Biochemist: The target is an NlpC/P60 domain-containing protein from Actinomycetes, possibly just one domain of it, and the binder is a nanobody.

Target: MSAAPAIDGSLASAVVAEAFKYIGTPYVSGGASPSGFDCSGFLQYVFAQVGVSLPRTSSAQAAAGYRVSASEARAGDLIYQPGHIGIYLGDGQHIAARSPGTPLKAGPVYMTSPQYIRVLG

Starting nanobody: EVQLVESGGGLVQPGGSLRLSCAASGFTGGIRIMGWFRQAPGQEREFVALIIISYGFTDYEDSAKGRFTISRDNAKNTVYLQMNSLKPEDTGVYFCAANAATPSGRGQKEYWGQGTQVTVSS

Structure prediction before any mutation:
């Protein structure tokens, strides 16, 4: 399966299109493939499909880019709080592998004090 | 109000065909992606096919390649899934999904239809 092309020619759009494919995937601790993901494994896999290498753990991923303010955050940024990481979709929405028993889904950000991390430039 | 309405499901024998439709209405911002997911009893939803609206790129899960075709009717804001060579393992509820601008226009959100039942059995 080839990587999804950019919707508008940006890597952020390509990341979102690729992430869309994995809605419904089971959460598996340690998982980093379409058979099952944990939070950081999902990001690592999706970004790899668009040619961006992320480290394996959520804390390392949060350190892999630079922090932006909530007002500057955009679709394709990482959204991080210790214990969880996802892909921000803008306007308070994100997509993530959340926890055991919760299939991968998009929805409102539920984190109370998230950091927004830019890795796509 | 935003709506995705699926139709075209039904009962079919193995080897048969069905064409699903998804009519989108009420979207004030642009729809970026439309797609199909399916859910068998006791299973989670799984990806079937997508189309990127702006330039028509399509992609499919592995078992659907060569059998299913996603397409769009630009005039009616409707997406179709042509399903040929159907197998019992294709049985499930098929959901239309869209990734589209949030009401504010500053983000993207996933929207879901209610689903249409497809049953493939002899």
């Amino acid at each position: 399966m080839s990587a999804a092309p950019a919707i508008d020619g940006s890597l952020a759009s390509a990341v979102v299109a690729e992430a869309f494919k994995y809605i419904g995937t089971p959460y598996v601790s340690g998982g980093a493939s379409p058979s099952g993901f944990d939070c950081s494994g999902f990001l690592q896999y999706v970004f790899a499909q668009v040619g961006v290498s992320l480290p394996r753990t959520s804390s390392a991923q949060a350190a892999a880019g630079y922090r932006v303010s909530a007002s500057e955050a955009r679709a394709g940024d990482l959204i991080y709080q210790p214990g969880h990481i996802g892909i921000y979709l803008g306007d308070g929405q994100h997509i993530a592998a959340r926890s055991p028993g919760t299939p991968l889904k998009a929805g409102p950000v539920y984190m109370t004090s998230p950091q927004y991390i830019r890795v796509l430039g | 109000e935003v709506q995705l309405v699926e139709s075209g499901g039904g009962l079919v024998q193995p080897g048969g065909s069905l064409r699903l439709s998804c009519a989108a209405s009420g979207f004030t911002g642009g729809i970026r992606i439309m797609g199909w997911f399916r859910q068998a009893p006791g299973q989670e939803r799984e990806f079937v096919a997508l189309i990127i609206i702006s330039y028509g790129f399509t992609d499919y899960e592995d078992s659907a390649k060569g059998r299913f075709t996603i397409s769009r009717d630009n005039a009616k804001n409707t997406v179709y899934l042509q399903m040929n060579s159907l197998k019992p393992e294709d049985t499930g509820v098929y959901f239309c999904a869209a990734n589209a601008a949030t009401p504010s226009g500053r983000g993207q959100k996933e929207y879901w239809g209610q689903g249409t039942q497809v049953t493939v059995s002899s």

Where is the site?

Structural biologist: It spans the target's helical Ala17, Phe20 and Lys21, strand residues Leu89 and Ala106, and loop residues including Ile23 and Asp91. Nanobody numbering is sequential. All structures and binding changes here are computed predictions, not observations.

Biochemist: What does Thr102Lys do in the nanobody's CDR3?

Structural biologist: Thr102 rests against target Asp91 and hydrogen-bonds to it. Predicted affinity falls sharply with lysine. The mutant cannot be placed reliably, perhaps because a long side chain cannot reproduce that close fit.

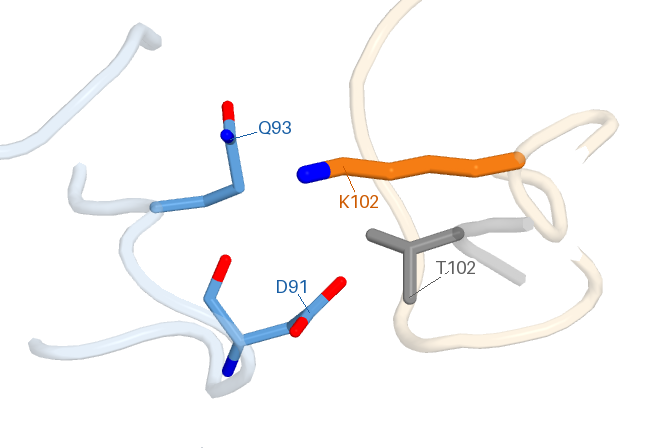
Thr102Lys overlaid on the parent pose near target Asp91 and Gln93, with the old side chain gray, the new orange and target residues blue. The close-ups each come from a single predicted structure, whose polar contacts are dashed; the text follows the consensus of the predictions, so the two can differ.

Biochemist: And Arg32Asn with Leu50Lys?

Structural biologist: Arg32 in CDR1 grazes target Ile7, while Leu50 in CDR2 lies against target Phe20 and Lys21. The pair is predicted to be very harmful. No dependable pose emerges; burying a positive charge beside that lysine may be responsible, though neither mutation is isolated.

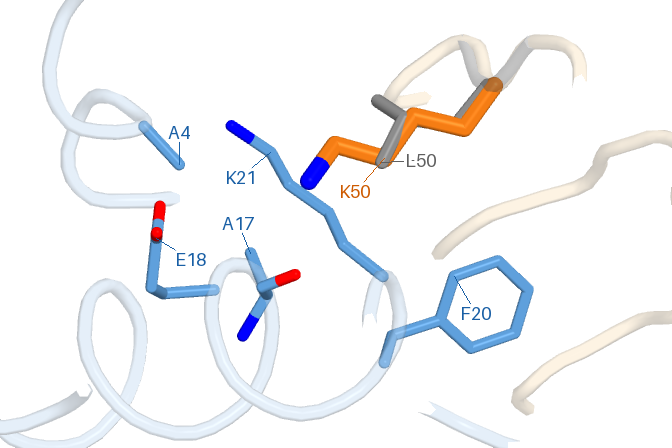
Leu50Lys overlaid on the parent pose near target Phe20 and Lys21.

Biochemist: What about Asp59Trp in CDR2?

Structural biologist: Asp59 forms a salt bridge with target Lys21. Predicted affinity falls steeply. The pose becomes uncertain, plausibly because a bulky, neutral ring replaces the complementary charge.

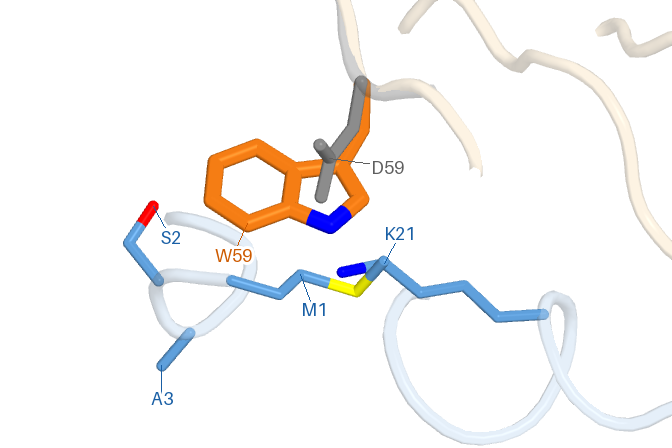
Asp59Trp overlaid on the parent pose near target Lys21.

Biochemist: How do Gln108Leu and Glu110Leu fare together?

Structural biologist: In CDR3, Gln108 shares a backbone hydrogen bond with target Leu89, and Glu110 contacts target Phe20, Ile23 and Ala106. Predicted affinity rises greatly, making this the parent sequence. The leucines keep those contacts, and Leu108 adds target Val16. Nonpolar side chains probably suit this greasy surface better, but the credit cannot be divided.

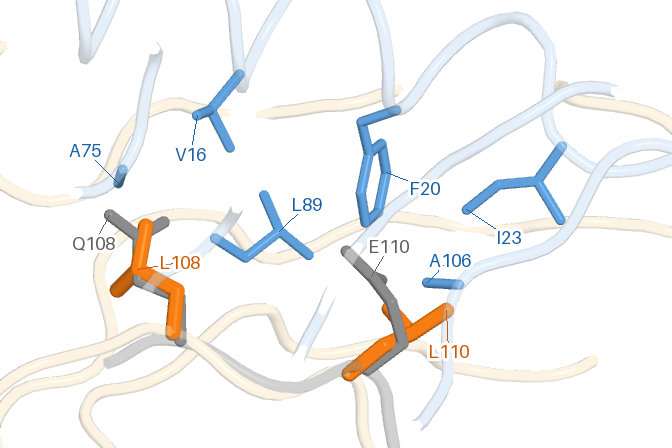
Gln108Leu and Glu110Leu with target Val16, Phe20, Ile23, Leu89 and Ala106.

Biochemist: What does Arg32Ser do?

Structural biologist: Arg32 now has no stable target partner. The mutation is predicted to be helpful and joins the parent sequence. Ser32 only brushes target Ile7, so contacts do not explain the gain.

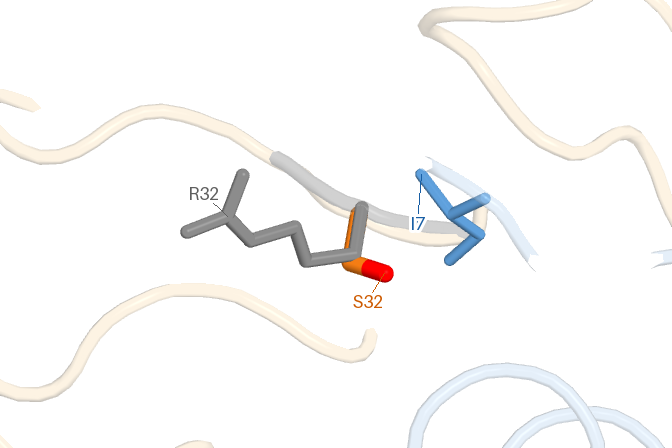
Arg32Ser beside target Ile7.

Biochemist: And Ser54Lys with Leu110Ala?

Structural biologist: Ser54 in CDR2 makes no lasting contact here, whereas Leu110 covers target Phe20, Ile23 and Ala106. Predicted affinity falls a long way. Lys54 finds no partner, Ala110 only skims target Ala106, and binder Leu50 loses target Phe20. Reduced hydrophobic coverage is a likely contributor, although the lysine may also matter.

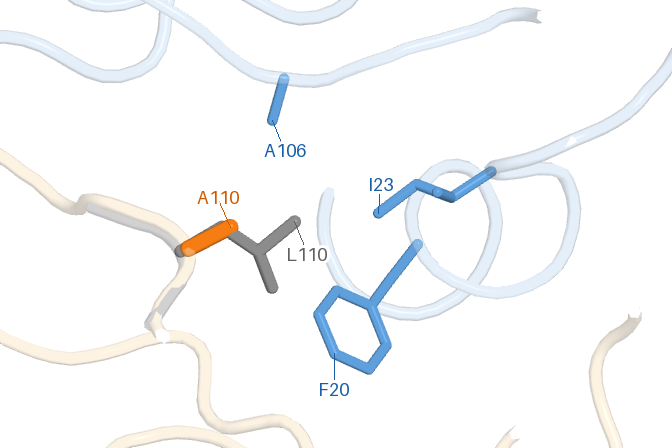
Leu110Ala with target Phe20, Ile23 and Ala106.

Biochemist: What happens with Gly107Lys?

Structural biologist: This CDR3 glycine lightly touches target Leu89, Gly90 and Asp91. Lysine is predicted to be very harmful. There is no trustworthy pose, suggesting that the loop needs glycine's smallness or flexibility.

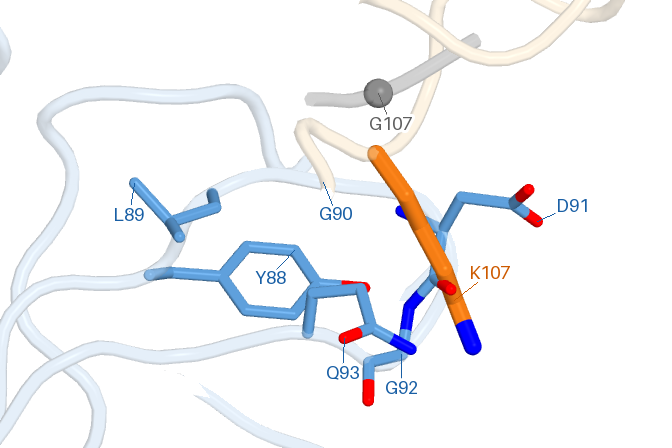
Gly107Lys overlaid on the parent pose near target Leu89, Gly90 and Asp91.

Biochemist: How about Leu50Ile?

Structural biologist: Leu50 sits against target Phe20 and Lys21. Predicted affinity falls sharply. Ile50 meets target Ala17 instead, and binder Leu110 loses target Ile23. Branching nearer the backbone apparently spoils the fit despite similar hydrophobicity.

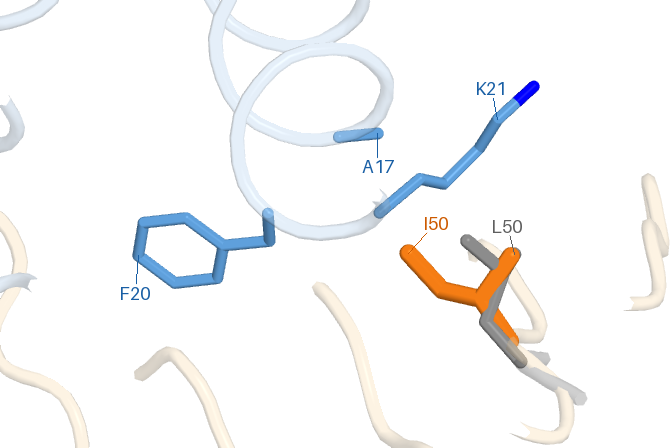
Leu50Ile with target Ala17, Phe20 and Lys21.

Biochemist: And Thr102Lys in the current parent sequence?

Structural biologist: Thr102 still hydrogen-bonds to target Asp91. Again the mutation is predicted to be very harmful. The pose is unreliable, so gains elsewhere do not seem to make this threonine dispensable.

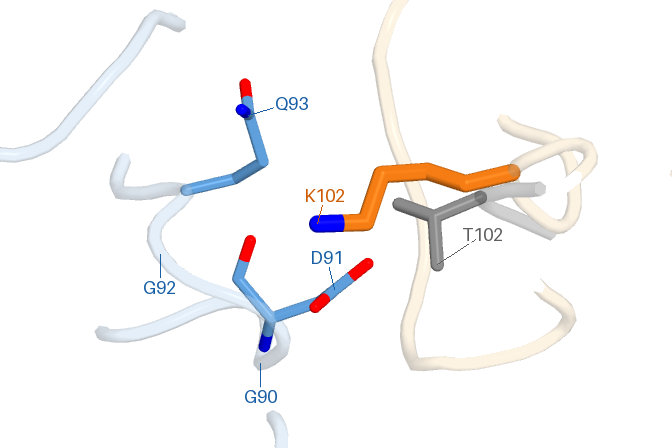
Thr102Lys overlaid on the parent pose near target Gly90, Asp91 and Gln93.

Biochemist: What about Thr102Arg?

Structural biologist: It replaces the same hydroxyl contact with target Asp91, and predicted affinity falls heavily. Arg102 does form a salt bridge there, but the pose shifts: binder Asn99 loses target Phe20, and binder Lys109 loses target Gln93. Accommodating the long side chain probably costs more than the charge pair returns.

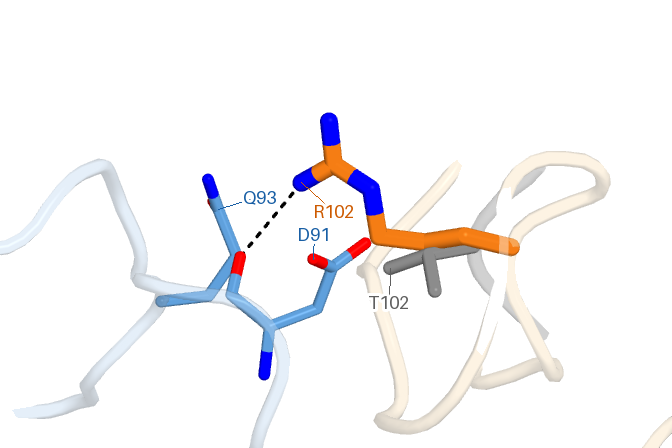
Thr102Arg with target Asp91 and Gln93.

Biochemist: How does Ile53Thr with Leu108Met fare?

Structural biologist: Ile53 in CDR2 has no persistent contact, and Leu108 bonds through its backbone to target Leu89. Predicted affinity falls. Met108 retains the bond and Thr53 remains unengaged, leaving the cause unclear.

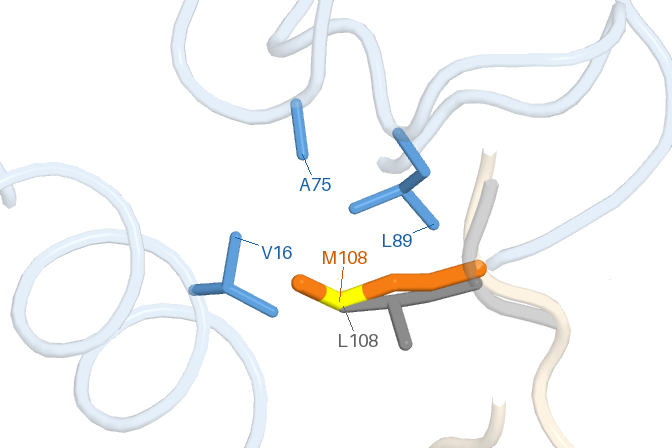
Leu108Met with target Val16, Ala75 and Leu89.

Biochemist: And Tyr55Trp with Leu108Val?

Structural biologist: Tyr55 in CDR2 leans on target Pro5, while Leu108 has that backbone bond. The combination is predicted to be harmful. Val108 keeps the bond, but Trp55 has no steady partner. Either the lost proline contact or valine's shape could be responsible.

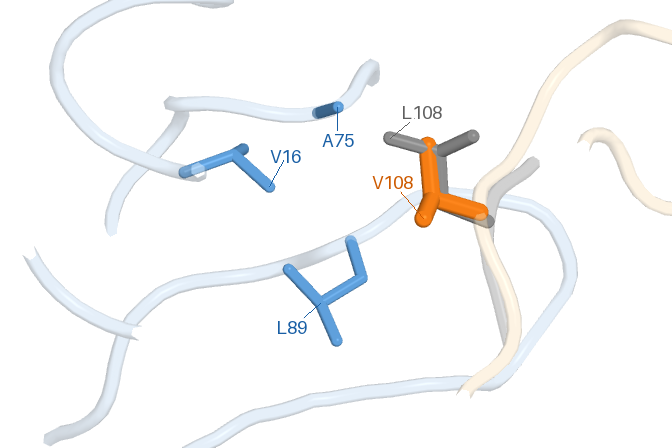
Leu108Val with target Val16, Ala75 and Leu89.

Biochemist: What does Asp59Gln do?

Structural biologist: Asp59 pairs with target Lys21. Predicted affinity falls steeply, and the mutant has no convincing pose. Since glutamine and tryptophan both fare badly, the negative charge probably matters.

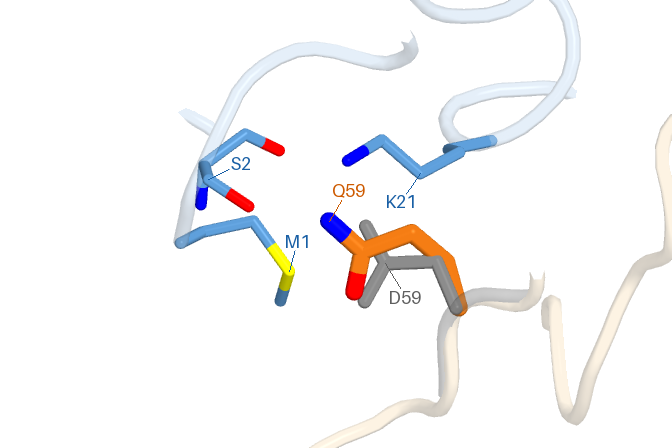
Asp59Gln overlaid on the parent pose near target Lys21.

Biochemist: And Leu108Lys?

Structural biologist: Leu108 holds target Leu89 backbone to backbone. Lysine is predicted to be highly harmful. Placement becomes uncertain, possibly because a charge is poorly tolerated in these nonpolar surroundings.

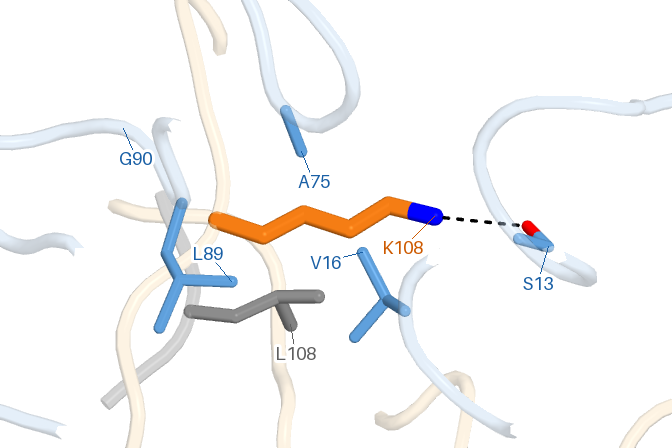
Leu108Lys with target Val16, Ala75 and Leu89.

Biochemist: What about Ser54Lys with Gly105Ser?

Structural biologist: Neither Ser54 nor CDR3's Gly105 consistently touches the target. Predicted affinity falls greatly. Lys54 gains a salt bridge to target Asp8, Ser105 stays unengaged, and the pose moves. Both mutants containing Lys54 fare badly, but neither isolates it, and losing glycine could also strain the loop.

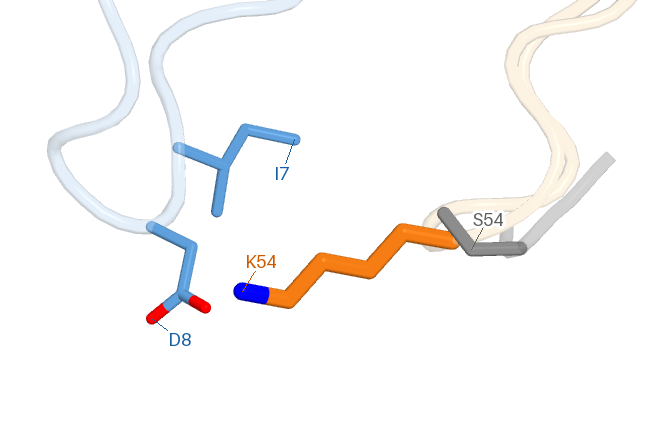
Ser54Lys with target Ile7 and Asp8.

Biochemist: How does Gly35Ser fare in CDR1?

Structural biologist: Gly35 just reaches target Phe20. Serine is predicted to be very harmful. It makes no stable contact, binder Leu50 trades target Phe20 for Ala17, and binder Leu110 loses target Ile23. Glycine may leave room that the aromatic ring needs.

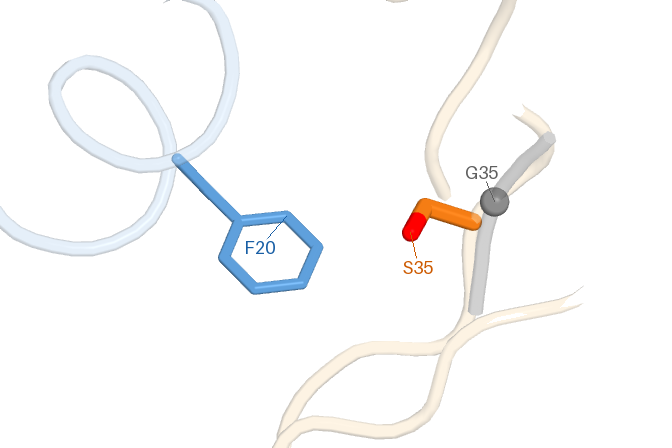
Gly35Ser beside target Phe20.

Biochemist: What happens with Asn99Leu?

Structural biologist: Asn99 in CDR3 lies against target Phe20. Predicted affinity rises greatly, and this mutant becomes the parent sequence. Leu99 keeps the contact, and the binder's framework Phe47 now reaches the same ring. Leucine probably avoids the cost of burying a polar amide.

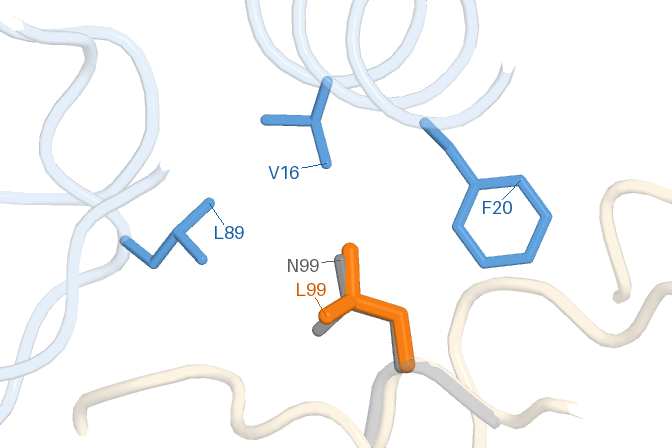
Asn99Leu with target Val16, Phe20 and Leu89.

Biochemist: And Gly107Leu?

Structural biologist: Gly107 skims target Ala6, Leu89, Gly90 and Asp91. Predicted affinity falls sharply. Leu107 presses against target Asp91 and binder Asp59 gains packing with target Lys21, but binder Ile31 loses target Met1 and its backbone bonds to target Ser2 and Ala4. As with lysine, a large side chain here seems to disturb the wider fit.

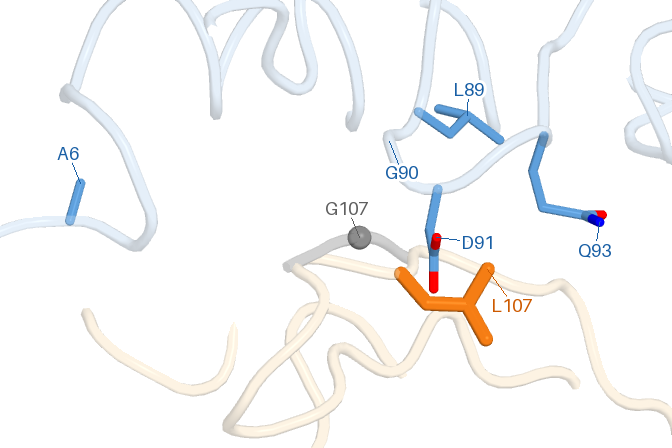
Gly107Leu with target Ala6, Leu89, Gly90 and Asp91.

Biochemist: Which sequence is best overall?

Structural biologist: The one carrying Arg32Ser, Asn99Leu, Gln108Leu and Glu110Leu, with a confidently modelled interface and predicted affinity far above the start.

Final nanobody: EVQLVESGGGLVQPGGSLRLSCAASGFTGGISIMGWFRQAPGQEREFVALIIISYGFTDYEDSAKGRFTISRDNAKNTVYLQMNSLKPEDTGVYFCAALAATPSGRGLKLYWGQGTQVTVSS

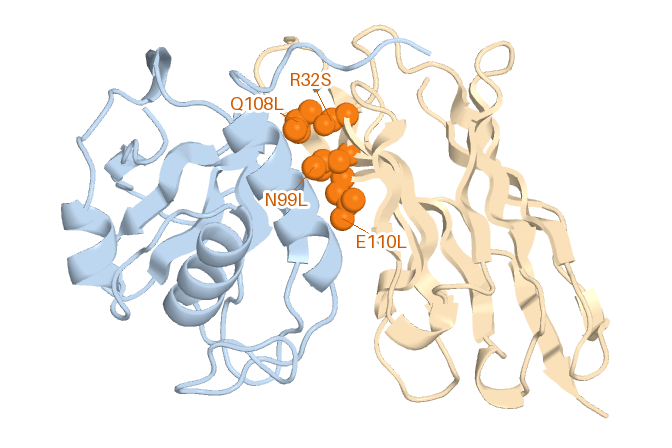
The final complex, with the target pale blue, the binder pale orange and side chains differing from the start as orange spheres.

Biochemist: So what does this target want from a binder?

Structural biologist: The predictions favor a closely fitted hydrophobic surface around target Phe20 and Ile23, built from binder leucines 50, 99 and 110 and supported by framework Phe37, Phe47 and Trp112. They also favor leucine at binder 108, whose backbone pairs with target Leu89. Among polar contacts, binder Asp59 suits target Lys21, and the short, hydrogen-bonding Thr102 suits target Asp91.

On the binder, they favor keeping glycines 35 and 107, and avoiding isoleucine at 50, neutral replacements at 59, and long positive side chains at 102 or 108. A new salt bridge is no assurance of higher predicted affinity when the surrounding fit shifts.